Biochemist: A loop tyrosine stands out in this site on the gamma-glutamylcyclotransferase AIG2-like domain-containing protein from Cellulophaga. Our binder is a nanobody, and both chains are numbered sequentially.

Target: MNTYLFSYGSLQEIEVQLKLYGRKLIGVKDSLQGYQISDEKVAALYPILIKATEKNSSVNGLVFQISAKELVVSDDYEGHEYHRIAITLTSGKKAWCYVKPQ

Starting nanobody: QVQLVESGGGLVQAGASLRLSCAASGSTFDNLRDVMGWYRQAPGKQRELVAAIDLSGGITNYADSVKGRFTISRDRAKNMVYLQMNSLKPEDTAVYYCNFKNLGRRSAEDSWGQGTQVTVSS

Backbone model:
């Protein structure tokens, strides 16, 4: 069973994909309306997705089709700093997305 | 425990370049959530971020004050992290510290080197 994962961060990197999944993923450009990237970062590097305070804010990223096993691997990689939520992308595609808990 | 040793500091004139090195040991450095960075502390000021880099070198972050002048890089085979500092200014004078953070599930780590002095004279 396959699912979709929207990434705005390090899961877009090919080296990360190869190490986590053993394969290069095929990413399709998409965006998430109503969100923005925070000024704050995790470990001075990693982006934090937050609900937008301004109209028409969106976050660009890539959507990947992954297996159920690959989703479990993704959960381990994101660790306790992030959890996943269900979202609907601008394309209408339903996907998972990792966010920092508030 | 990760150990970090900085080198490459010194006294230079404004406009010069320096390259700082950080030798890292005591870990396998193969966790994708490992982050290396350079911080600096001038006399009487708080330690501030200069640059950070992830394991792959694909994600970097720079303080606004050094963008376009400083470049962070790493050599994974040698467990080295570098900071190339170009167009140095007197306000870059500080002790520069190498930092290692591990954001792994099982242990968080935040390790610091002893620092290397950089002094930029006008």
């Amino acid at each position: 069973m396959n699912t979709y994962l929207f990434s705005y961060g390090s899961l877009q990197e090919i080296e990360v994909q190869l190490k986590l999944y053993g394969r290069k993923l095929i990413g399709v450009k998409d965006s998430l309306q109503g969100y923005q990237i925070s000024d704050e970062k995790v470990a001075a590097l990693y982006p934090i997705l937050i609900k937008a305070t301004e109209k028409n804010s969106s976050v660009n990223g890539l959507v990947f089709q992954i297996s159920a096993k690959e989703l479990v691997v993704s959960d381990d990689y994101e660790g306790h700093e992030y959890h996943r939520i269900a979202i609907t992308l601008t394309s209408g595609k339903k996907a998972w997305c990792y966010v920092k808990p508030q | 425990q990760v150990q970090l040793v900085e080198s490459g500091g010194g006294l230079v004139q404004a406009g010069a370049s320096l390259r700082l090195s950080c030798a890292a040991s005591g870990s396998t450095f193969d966790n994708l959530r490992d982050v290396m960075g350079w911080y600096r502390q001038a006399p009487g000021k708080q330690r501030e971020l200069v640059a950070a880099i992830d394991l792959s070198g694909g994600i970097t972050n720079y303080a606004d004050s050094v963008k376009g002048r400083f470049t962070i890089s790493r050599d994974r085979a040698k467990n080295m992290v570098y900071l190339q500092m170009n167009s140095l200014k007197p306000e870059d004078t500080a002790v520069y510290y190498c930092n290692f953070k591990n954001l792994g599930r099982r242990s968080a780590e935040d390790s610091w080197g002893q620092g290397t002095q950089v002094t930029v004279s006008s």

Structural biologist: Every structure and binding outcome here is computed, and none is measured.

Biochemist: Which way do V35->W in CDR1 and K101->M in CDR3 shift affinity?

Structural biologist: Sharply downward, by prediction. V35 originally packs against the target's L45 and Y46, and K101 against its A43. The mutant has no reliable pose. Tryptophan may be too bulky, but either edit could be responsible.

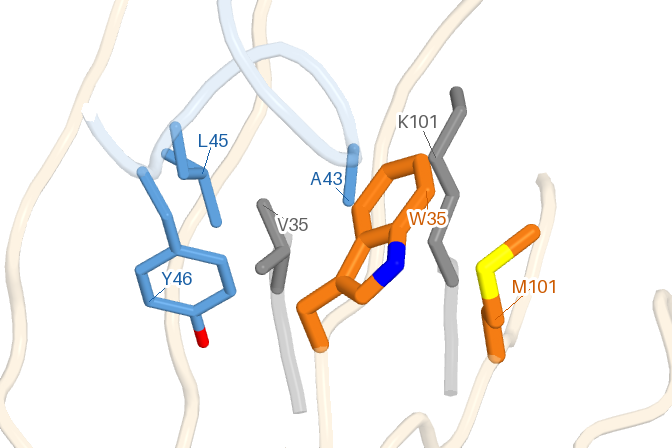
V35->W and K101->M beside target A43, L45 and Y46, with old side chains gray, new ones orange and target residues blue. Only one of the repeated predictions is pictured each time, with dashes for its possible hydrogen bonds; the discussion ignores those that don't recur across predictions.

Biochemist: True or false: D110->E in CDR3 boosts affinity.

Structural biologist: False; predicted affinity stays level. Neither acid makes lasting contact with the target.

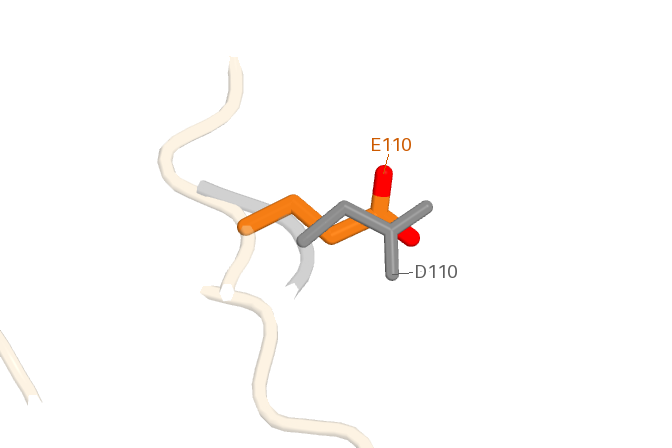
D110->E, with no target residue close enough to draw.

Biochemist: In your opinion, do N31->S and R33->K in CDR1 push affinity up or down?

Structural biologist: Neither, the prediction suggests. Position 31 stays off the target. Lysine loses arginine's hydrogen bond to the backbone of target Y77, but packs against Y46 and Y77 and forms a salt bridge with E78.

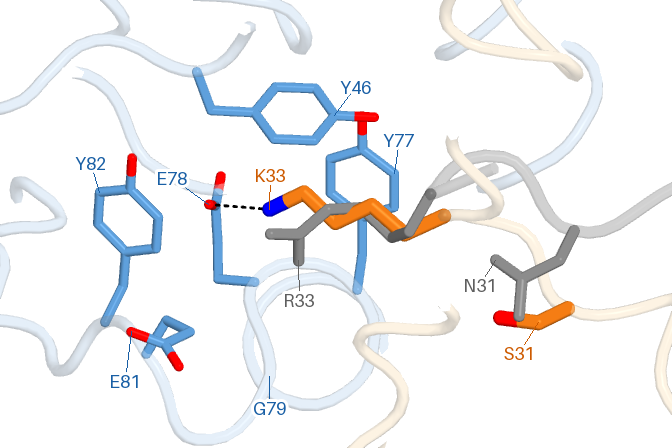
R33->K and N31->S, with target Y46, Y77, E78 and Y82.

Biochemist: Do V35->I and, in CDR2, I59->V hurt binding?

Structural biologist: No, predicted binding is essentially unchanged. I35 keeps valine's packing on target L45 and Y46. I59 lies against target S10, E13 and L45, whereas the shorter valine only grazes the latter two, so that packing seems dispensable.

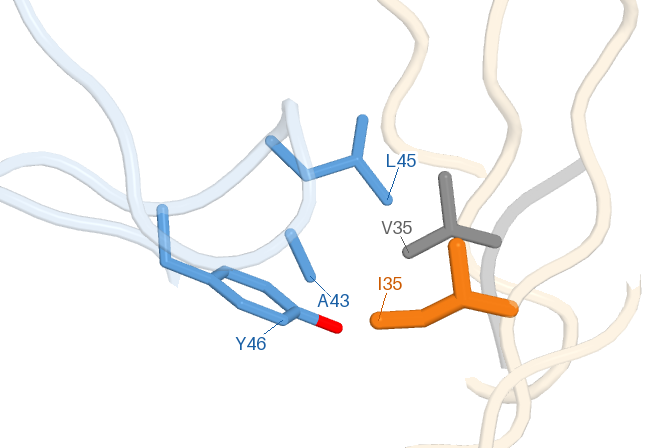
V35->I beside target A43, L45 and Y46.

Biochemist: Predict the direction for S56->A and I59->D in CDR2.

Structural biologist: Neither; affinity is likely unchanged. Alanine gives up serine's hydrogen bond to target E13, and D59 puts a like charge near that glutamate. Binder D54 gains a hydrogen bond to target Y46, which might compensate.

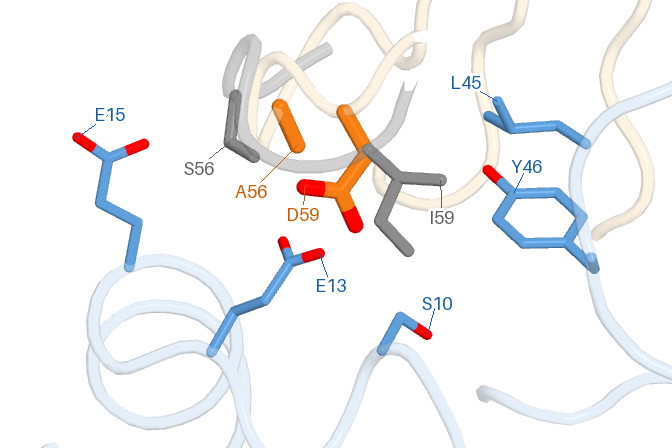
I59->D and S56->A near target S10, E13, E15 and L45.

Biochemist: True or false: L32->T in CDR1 raises affinity.

Structural biologist: False; computed affinity holds steady. Leucine packs against the target's helical residues V16, K19, L20 and Y77. The smaller threonine keeps only Y77, apparently at little cost.

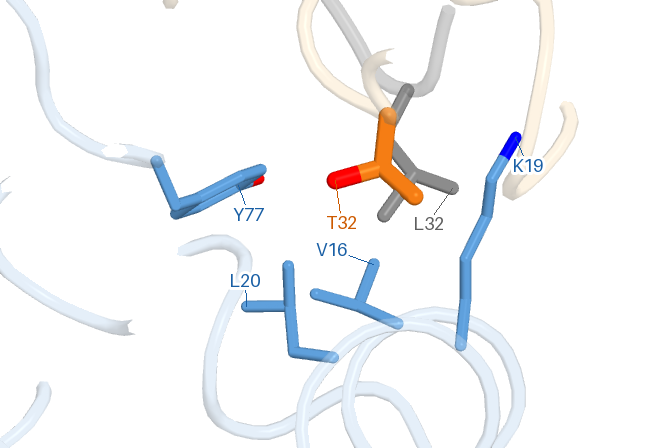
L32->T with target V16, K19, L20 and Y77.

Biochemist: And L32->I, up or down?

Structural biologist: Neither, as modelled. Isoleucine keeps leucine's contacts except target V16. The working design is still the starting sequence.

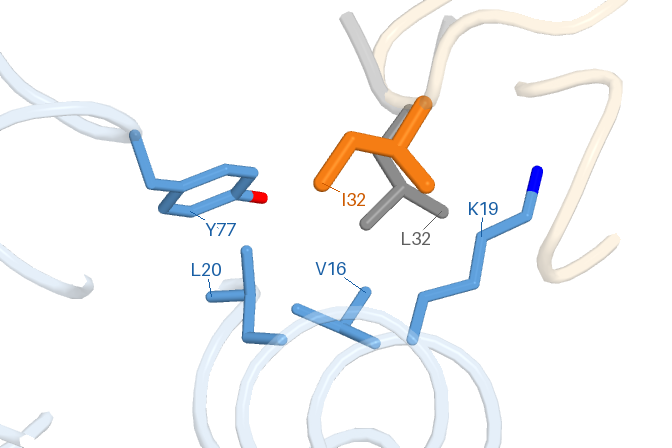
L32->I with target V16, K19, L20 and Y77.

Biochemist: Do R33->Y and, in CDR3, R105->F hurt binding?

Structural biologist: Yes, predicted binding weakens, and the pose becomes uncertain. Aromatic rings replace the arginines that hydrogen-bond to target Y77 and pair with target D76. Losing positive charge beside an acidic stretch is a plausible cause, though the edits aren't separated.

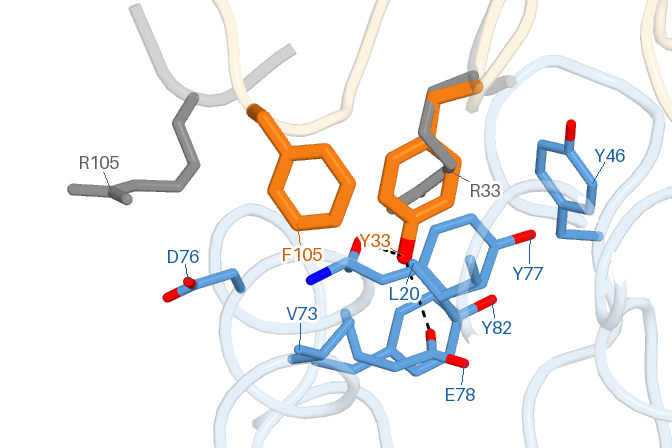
R33->Y and R105->F near target Y46, D76, Y77 and E78.

Biochemist: Which way does affinity move with D54->Y and N61->E in CDR2?

Structural biologist: Far downward in the prediction, with no dependable pose. D54 originally rests on target L45 near E13, while N61 touches target K41 and hydrogen-bonds to the A44 backbone. Tyrosine adds bulk, and glutamate cannot donate that bond; either could matter.

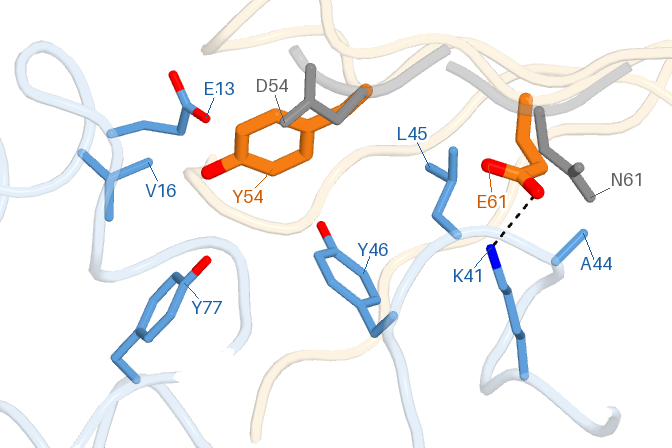
D54->Y and N61->E near target E13, K41, A44 and L45.

Biochemist: True or false: D30->S in CDR1 with D54->E improves affinity.

Structural biologist: False; expected affinity is about the same. Position 30 loses its backbone hydrogen bond to target K19. The longer acid at 54 trades target L45 for packing and a hydrogen bond with Y46.

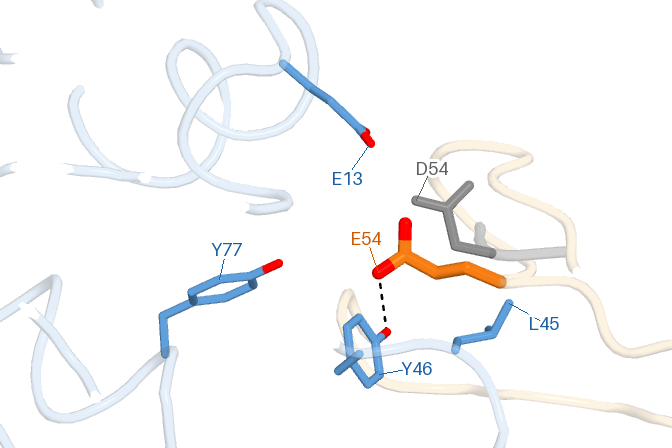
D54->E near target E13, L45 and Y46.

Biochemist: What's your view of L32->I with L103->M in CDR3, up or down?

Structural biologist: Up, by prediction, and this mutant becomes the working design. I32 packs on target V16, K19 and Y77, and M103 keeps leucine's partners, A43 and Y46. Binder R33 gains a backbone hydrogen bond to Y46, and V35 reaches A43. Since L32->I alone is neutral, I suspect flexible methionine helps the loops settle, perhaps jointly with isoleucine.

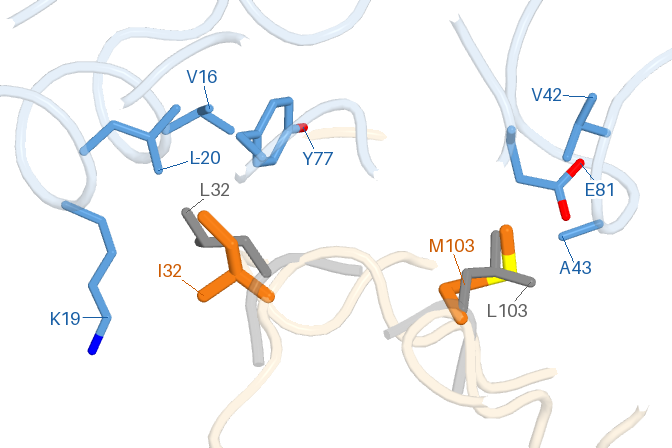
L32->I and L103->M with target V16, K19, A43 and Y77.

Biochemist: Does D34->N in CDR1 hurt binding?

Structural biologist: Yes, modelled binding weakens. Both residues only brush target Y46, but neighboring R33 loses its backbone hydrogen bond to that tyrosine. The aspartate may help position the loop.

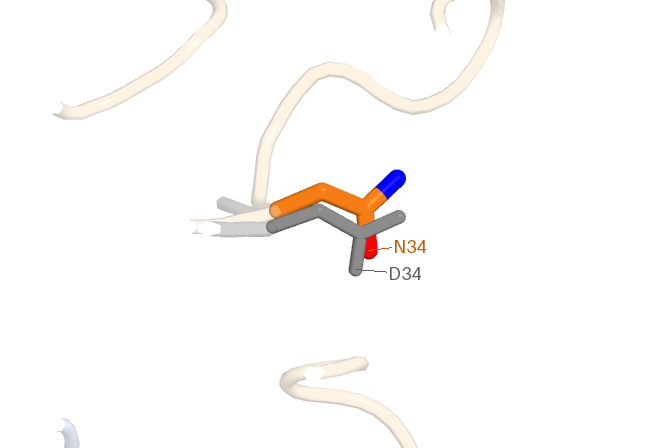
D34->N, with no target residue close enough to draw.

Biochemist: Predict the shift for R33->K alone.

Structural biologist: Upward; affinity likely rises, and the edit joins the working design. In this background both residues pack on target Y46, Y77 and Y82, bond to Y46 through their backbone and form a salt bridge with E78. Lysine moves a hydrogen bond from the Y77 backbone to that of E78, so its compact charged tip may fit better.

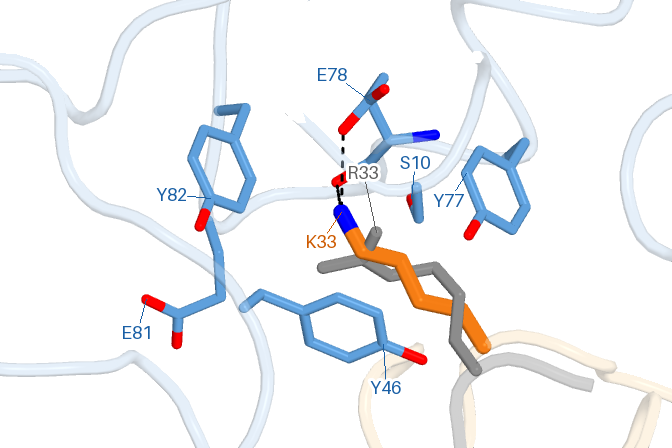
R33->K among target Y46, Y77, E78 and Y82.

Biochemist: True or false: D54->Y alone boosts affinity.

Structural biologist: False; predicted affinity falls steeply. Aspartate skims target V16, L45 and Y46, while tyrosine packs against all three and S10. However, binder I59 loses target V16, and R106 loses target H80. The ring may nudge the nanobody out of position.

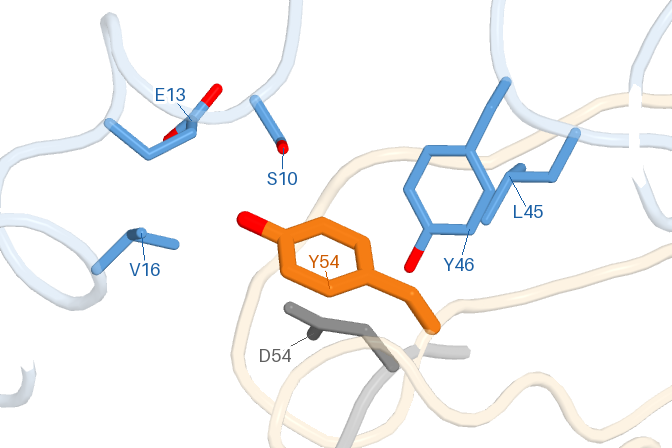
D54->Y with target S10, V16, L45 and Y46.

Biochemist: Do N31->S and, in CDR2, L55->I push affinity up or down?

Structural biologist: Far down, according to the prediction. Neither position holds a target contact before or after, although binder K33 loses its hydrogen bond to the backbone of target E78.

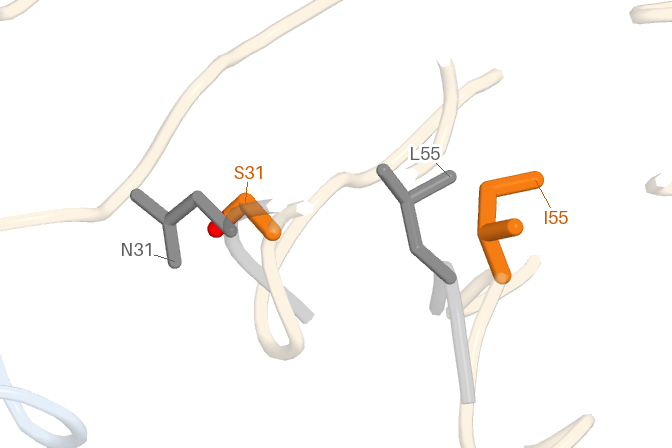
L55->I and N31->S, with no target residue close enough to draw.

Biochemist: Does N31->S hurt by itself?

Structural biologist: Yes, predicted binding drops greatly, so L55->I isn't needed to account for the previous loss. The contacts offer no explanation. N31 might support the shape of CDR1, but N31->S with R33->K is neutral in the starting sequence, so either background matters or those edits offset each other.

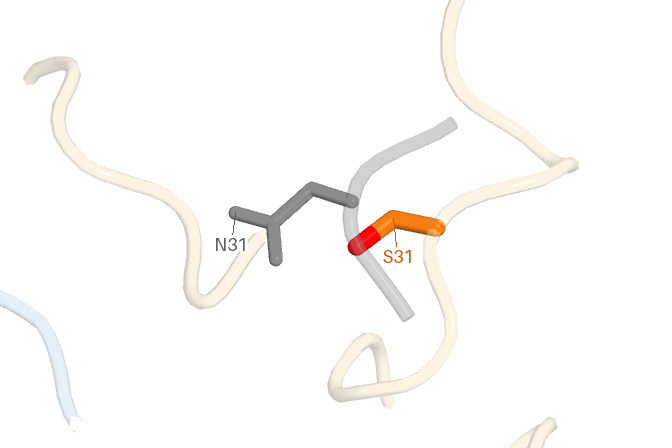
N31->S, with no target residue close enough to draw.

Biochemist: Which direction for K33->E with R105->F?

Structural biologist: Steeply downward, as computed. E33 keeps the backbone bond to target Y46 and packing on Y77, but loses both bonds to E78 and the packing on Y46 and Y82. R105 only grazes target H80 here, and phenylalanine makes no lasting contact. Charge reversal beside E78 is my main suspect, though it isn't isolated.

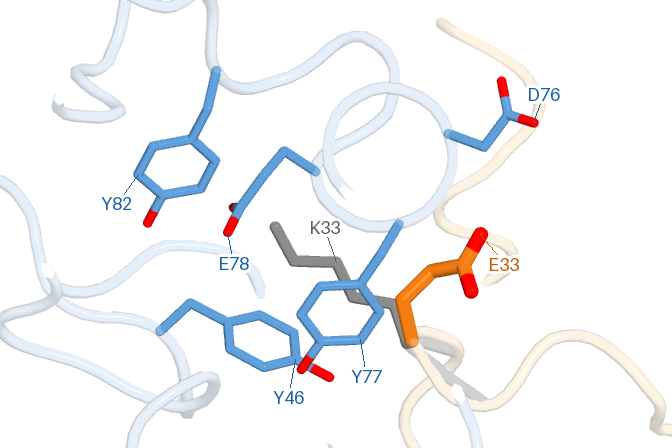
K33->E near target Y46, D76, Y77 and E78.

Biochemist: True or false: R106->Y and A108->D in CDR3 raise affinity.

Structural biologist: False; predicted affinity stays level. Tyrosine touches target H80 more lightly than arginine does, and position 108 stays clear. Binder G104 gains a backbone hydrogen bond to H80, and M103 reaches target V42, without net benefit.

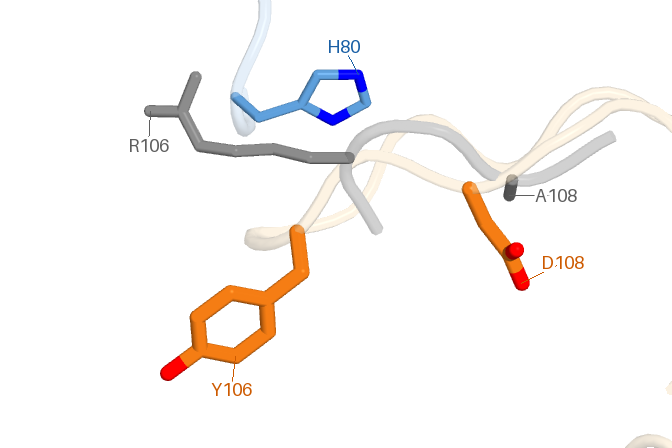
R106->Y and A108->D with target H80.

Biochemist: What do you expect from D54->P with R106->Y, up or down?

Structural biologist: Up in the prediction, and both edits are kept. Proline packs on target L45, which aspartate only skims. Y106 again brushes target H80, while binder G104 gains hydrogen bonds to it, one backbone to backbone. M103 reaches target V42, though I59 loses packing. Compact, uncharged proline may suit L45 and stiffen CDR2, but it never appears without R106->Y.

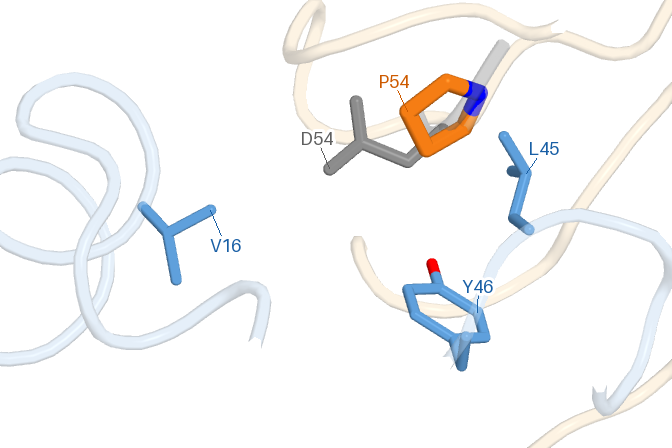
D54->P beside target V16, L45 and Y46.

Biochemist: Which design is best overall?

Structural biologist: That mutant, carrying L32->I, R33->K, D54->P, L103->M and R106->Y. It is predicted to bind far better than the start, with a confidently modelled interface.

Its sequence: QVQLVESGGGLVQAGASLRLSCAASGSTFDNIKDVMGWYRQAPGKQRELVAAIPLSGGITNYADSVKGRFTISRDRAKNMVYLQMNSLKPEDTAVYYCNFKNMGRYSAEDSWGQGTQVTVSS

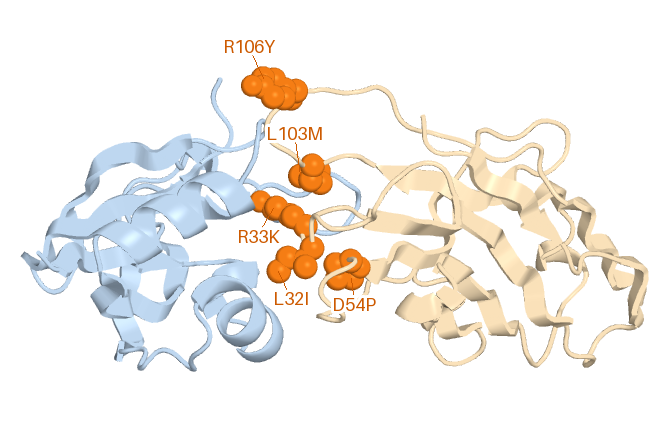
The whole final complex, with the target pale blue, the binder pale orange and side chains that differ from the start as orange spheres.

Biochemist: So what does this target want from a binder?

Structural biologist: The predictions favor a positive residue at binder position 33, preferably lysine, lying against target Y46 and Y77 and pairing with E78. Around the target's V42 to Y46 loop they favor modest nonpolar side chains: valine or isoleucine at 35, methionine at 103 and, alongside Y106, proline at 54. Binder N61 and G104 supply hydrogen bonds to target A44 and H80, and R105 pairs with target D76. Positions 32 and 59 seem more forgiving.

They argue against tyrosine at 54 and, less certainly because the edits are paired, tryptophan at 35 or losing the positive charges at 33 and 105. They also favor keeping N31 and D34, even though these make little or no contact with the target.